Q: The target is the homoprotocatechuate degradation operon regulator HpaR, from Hyphomicrobiales.

Target sequence: MLPRDTRRSLPIALLRAREAVMSRFRPMLAEHGVTEQQWRTLRVLYEAGAIEAAELAQRACVLPPSLTRIIMALEERGLLTRTRHEKDGRRVLLDITDRGRTLIAAVTPESVAIYREMEAKFGKEEIERLLDQLESLVDAL

Starting minibinder: MSKFRKYLFKAEQLLEYLEANGEEYNEERGEMVEQLLARAEEAIETEEERRYYEVIKAYAEEVMASLQ

A: All structures and binding outcomes here are computed predictions, not measurements.

Q: For the first round, tell me if Y17H+E19H+V55F compromises binding.

A: Yes, predicted binding is severely compromised, so the starting design remains the incumbent. Before the mutations, binder Y17 rests against target E19, binder E19 hydrogen-bonds to target Q37, and binder V55 meets target R69 and M72. Afterward, the binder cannot be placed reliably. Phenylalanine may crowd the valine's site, but either histidine could also be responsible.

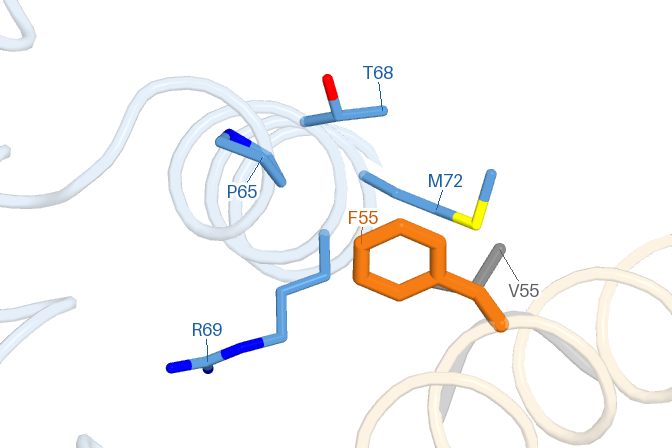
V55F, overlaid on the earlier pose near target P65, T68, R69 and M72, with the old side chain gray, the new orange and the target blue. Here and below, any dashes link polar atoms that lie close in one sampled model; the text counts only contacts that most of the models share.

Q: Explain what R5Q+M32E+V55L does to binding.

A: It leaves predicted binding about unchanged, and the incumbent stays. Binder Q5 gives up the arginine's salt bridge to target E76, while L55 keeps the valine's contacts and adds target T68. Position 32 has no lasting contact either way. A loss and a gain may cancel, or neither may matter much.

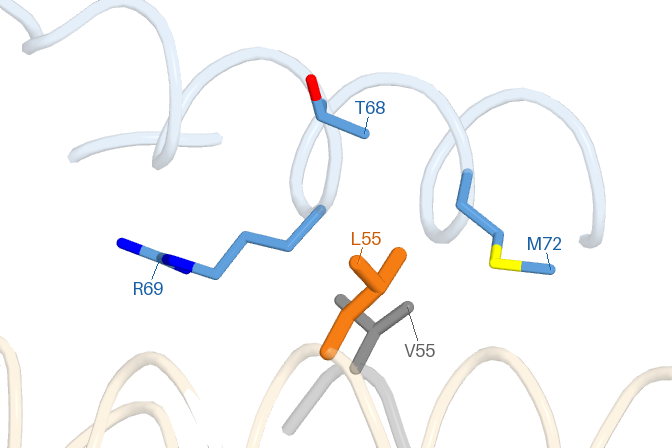
V55L beside target T68, R69 and M72.

Q: In what direction, if any, would E19M+E48D move binding?

A: Sharply downward in the prediction, so neither mutation is kept. Binder E19 hydrogen-bonds to target Q37, whereas E48 only grazes target E76. The variant has no dependable docking arrangement. Methionine is a poor substitute for a carboxylate as a hydrogen-bond acceptor, which makes E19M the likelier cause, though it is not isolated.

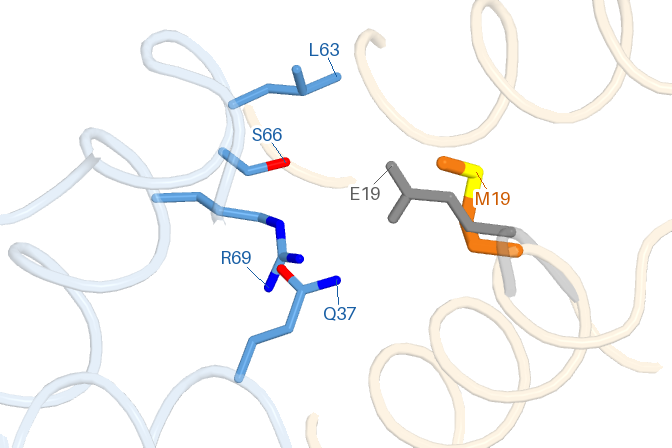
E19M, overlaid on the earlier pose near target Q37, L63, S66 and R69.

Q: Is the E12Q+Q13F+E16D variant predicted to be the better binder?

A: No, it is predicted far worse, with no settled binding mode. In the incumbent, which stays, E12 and E16 both form salt bridges with target R69. E12 also hydrogen-bonds to target Q38, and E16 to target T35 and the backbone of E36 and Q37. Glutamine removes one charge and aspartate shortens the other's reach, plausibly undoing this network. F13 adds bulk where binder Q13 only skims the target.

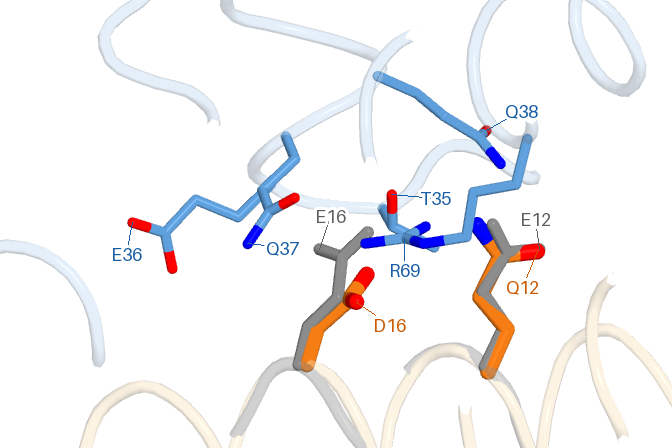
E16D and E12Q, overlaid on the earlier pose near target T35, E36, Q37, Q38 and R69.

Q: Would Q13N+E49Q make a stronger or a weaker candidate?

A: Stronger, by prediction, and it becomes the incumbent. Binder N13 settles against target T35, which Q13 only brushed. Binder Q49 now just reaches target E76, and R5 adds packing and a backbone hydrogen bond with that same residue. Removing a negative charge near E76 may ease repulsion, although either mutation could supply the gain.

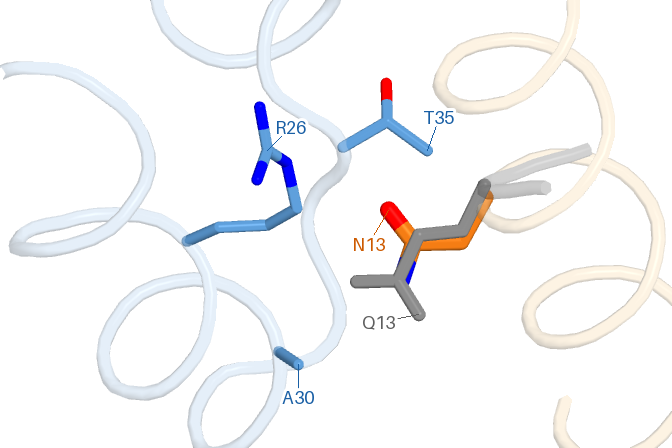
Q13N beside target R26, A30 and T35.

Q: True or false: F9D+Y17N+N21K would outperform the incumbent.

A: False; it is expected to underperform badly and is dropped. The incumbent's F9 lies across target A30, G33, V34 and T35, where a helix runs into a loop. Its Y17 now leans on target R26, and its N21 hydrogen-bonds to target E19. No trustworthy complex emerges for the variant. Putting a charge on the phenylalanine's patch is probably costly, but all three mutations alter contacting residues.

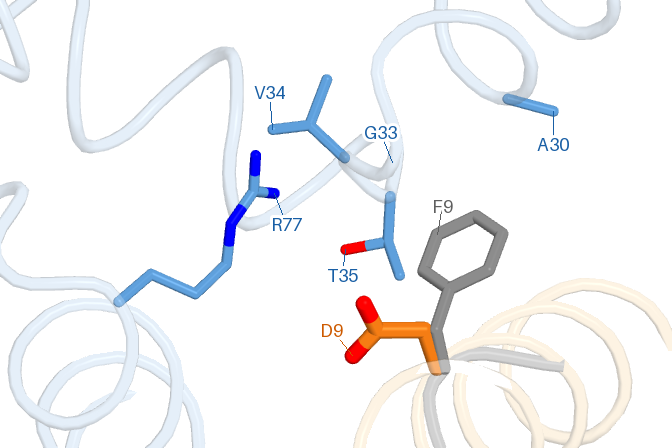
F9D, overlaid on the earlier pose near target A30, G33, V34, T35 and R77.

Q: Tell me if M1T+F9H+E48N compromises binding.

A: Yes, modelled binding suffers greatly, and the incumbent holds. Binder M1 and E48 make only glancing contact with target G33 and E76, respectively, so suspicion falls on F9H. Histidine keeps a ring but is smaller and more polar, perhaps too polar to cover the target loop. The variant's placement is too uncertain to confirm this.

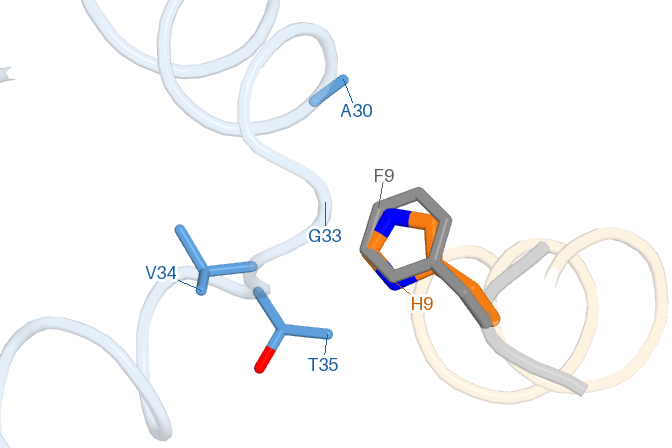
F9H beside target A30, G33, V34 and T35.

Q: Explain what R5Q+E12N does to binding.

A: It greatly impairs predicted binding and is discarded, with no clear fit to inspect. Binder R5 engages target E76 and R77, but R5Q is tolerated in the second round, which points toward E12N. Asparagine is neutral and shorter than glutamate, so it cannot form the salt bridge to target R69 and may fall short of Q38.

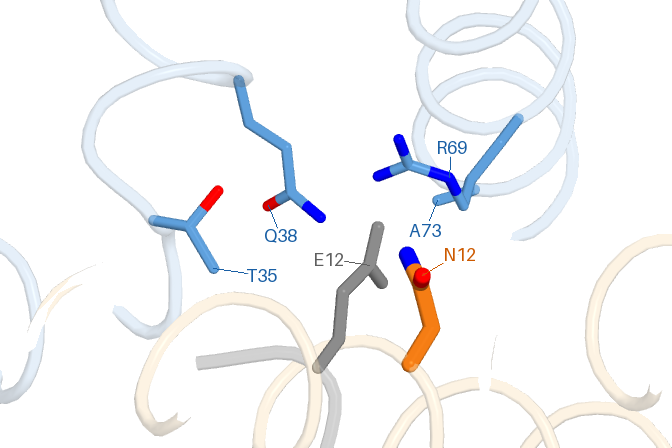
E12N beside target T35, Q38, R69 and A73.

Q: Which way, if any, would N13T+E16H move binding?

A: Steeply downward, as computed, leaving the incumbent in place. Binder N13 simply rests on target T35, while E16 ties together target T35, Q37 and R69. The new contacts are unresolved, but histidine lacks the negative charge and probably cannot accept the same set of hydrogen bonds.

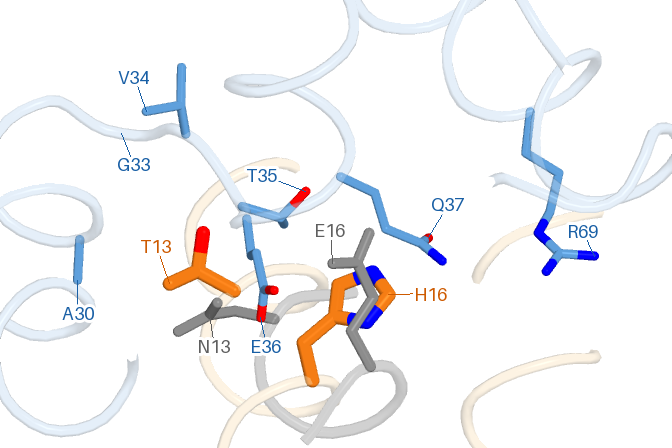
E16H and N13T beside target A30, G33, V34, T35, E36, Q37 and R69.

Q: Is F9N+E12L+E16V predicted to give the better binder?

A: No, it is predicted far worse and is set aside. The mutations remove the binder's ring on the target loop and both carboxylates facing target R69, and no convincing complex remains. Leucine and valine offer no side-chain hydrogen bonds, so they likely suit this polar site poorly, though each mutation's share is unknown.

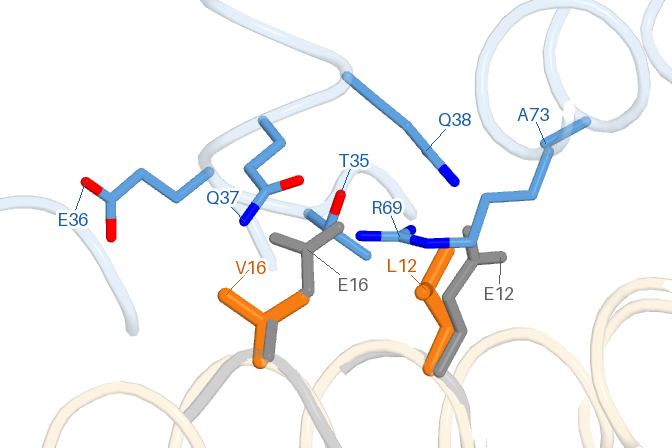
E16V and E12L, overlaid on the earlier pose near target T35, E36, Q37, Q38, R69 and A73.

Q: Would R5Q+Y52T be a stronger or a weaker candidate?

A: Stronger, the prediction suggests, and it takes over as incumbent. Binder Q5 loses the salt bridge but hydrogen-bonds to target E76 and still lies against E76 and R77. The smaller T52 keeps target M72 and A73 while releasing E76. Meanwhile, binder F4 and E48 close onto target E76, and M1 onto R77. Removing the bulky tyrosine may let the helices seat more snugly. R5Q's mixed history hints that Y52T matters, without proving it.

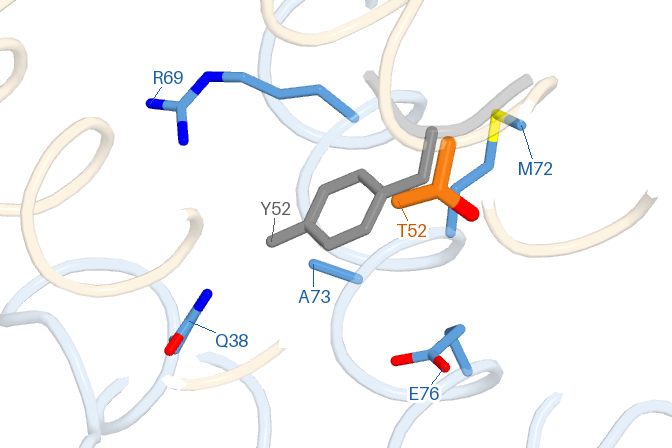
Y52T beside target Q38, R69, M72, A73 and E76.

Q: True or false: E16W+E19H would outperform the incumbent.

A: False; it falls far behind in predicted binding and is not kept. Binder E19 by now hardly reaches target Q37, while E16 retains its hydrogen bonds and its salt bridge to target R69. A large, uncharged tryptophan probably disrupts that arrangement, although the variant cannot be positioned with any certainty.

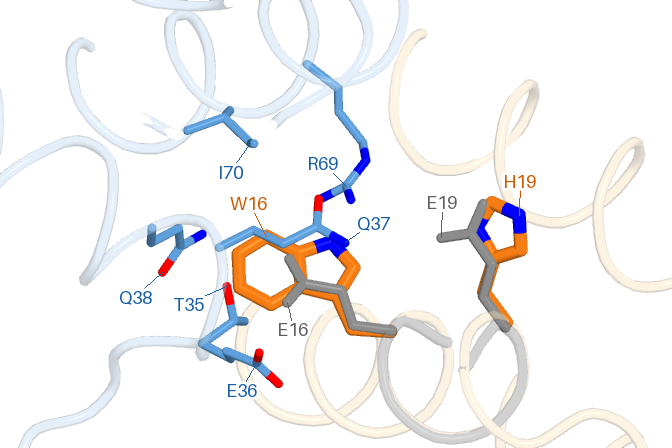
E16W and E19H, overlaid on the earlier pose near target T35, E36, Q37, Q38, R69 and I70.

Q: Tell me if M1W+E12W+E16L compromises binding.

A: Yes, heavily, according to the prediction, so the incumbent stands. Its M1 sits against target G33 and R77, and its E12 and E16 pair with target R69. The variant lacks a reliable orientation. Hydrophobic replacements would leave that arginine without either partner, a plausible explanation, though the bulk of W1 may contribute.

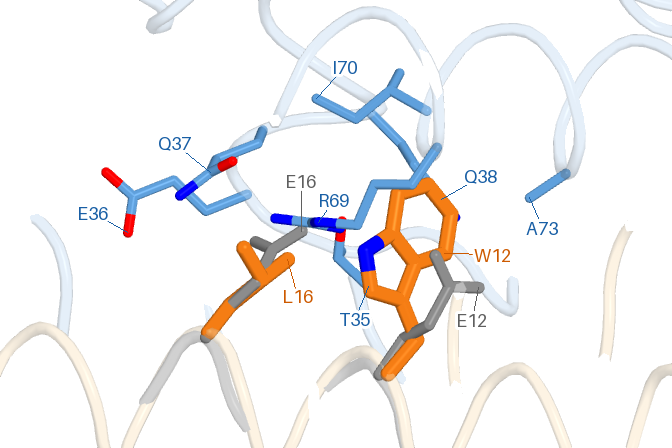
E12W and E16L, overlaid on the earlier pose near target T35, E36, Q37, Q38, R69, I70 and A73.

Q: Explain what L15A+N26T+Y59F does to binding.

A: It enhances predicted binding, and all three mutations join the incumbent. Binder F59 still lies against target R69 but loses the tyrosine's hydrogen bond. Positions 15 and 26 have no persistent target contact before or after. Binder E16 also loses packing with target R69, keeping its salt bridge, and T52 loses target A73. These contacts do not explain the gain.

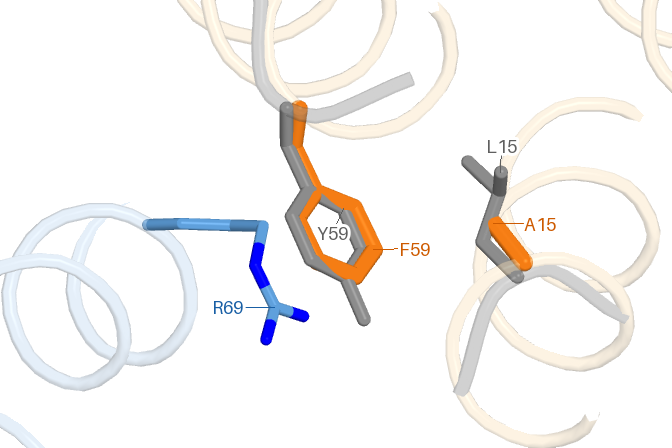
Y59F and L15A, shown with target R69.

Q: In what direction, if any, would F9I+F59Q move binding?

A: Far downward in the model, so neither is adopted. The binder loses two rings, F9 on the target loop and F59 against target R69, and has no credible placement. Branched isoleucine may cover the loop less well than a flat ring, and flexible glutamine may support the arginine poorly. The two effects cannot be separated.

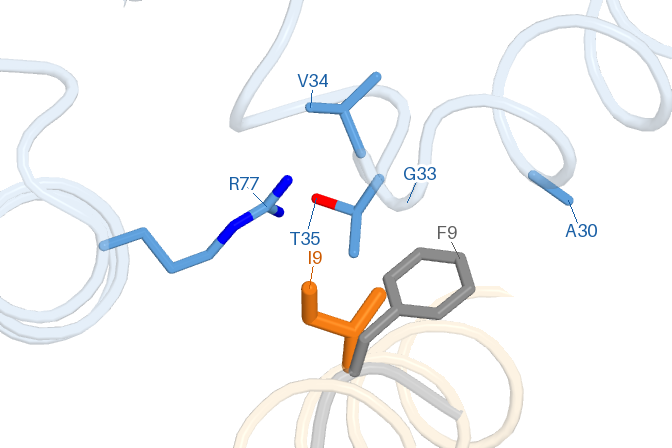
F9I, overlaid on the earlier pose near target A30, G33, V34, T35 and R77.

Q: Is the F9W+E48D variant predicted to be the better binder?

A: No, it is predicted worse, and the incumbent stays. Binder W9 keeps target A30, G33 and V34 and gains a hydrogen bond to the V34 backbone, but loses T35. The shorter D48 no longer holds contact with target E76. Either loss could explain the decline. This variant still docks, suggesting that a large aromatic partly substitutes for phenylalanine.

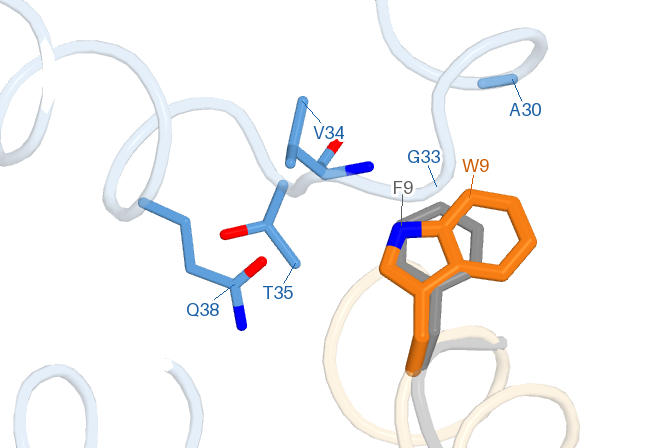
F9W beside target A30, G33, V34, T35 and Q38.

Q: Which design comes out best?

A: The one carrying R5Q+Q13N+L15A+N26T+E49Q+Y52T+Y59F. It is predicted to bind far better than the start, with a confidently modelled interface.

Final sequence: MSKFQKYLFKAENLAEYLEANGEEYTEERGEMVEQLLARAEEAIETEEQRRTYEVIKAFAEEVMASLQ

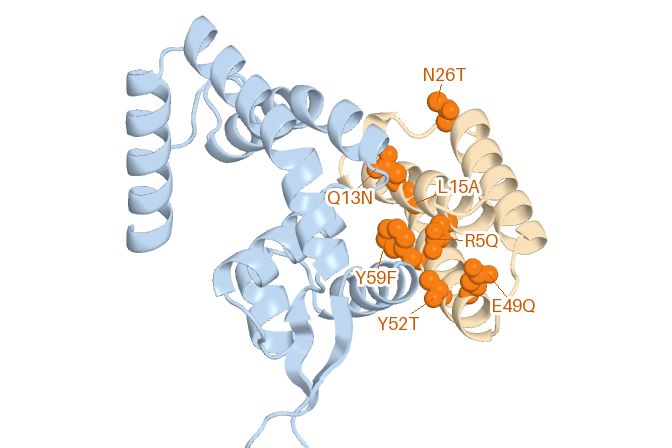
The final complex, with the target pale blue, the binder pale orange and side chains that differ from the start as orange spheres.

Q: What does this target want from a binder?

A: The predictions favor a first helix with phenylalanine at 9, covering target A30 and the G33 to T35 loop, and glutamates at 12 and 16, pairing with target R69 and hydrogen-bonding around T35, Q37 and Q38. Binder N13 and Y17 add packing on target T35 and R26.

On the binder's third helix, they favor a small T52 against target M72, with nonpolar V55, I56 and F59 around target R69. Near target E76, they favor neutral hydrogen-bonding side chains at binder 5 and 49, supported by packing from F4 and E48.

They argue against shortening, neutralizing or enlarging binder E12 and E16, replacing F9, or casually changing binder E19. Every variant altering one of these fares worse, although mutations always come in groups, so each position's importance remains an inference.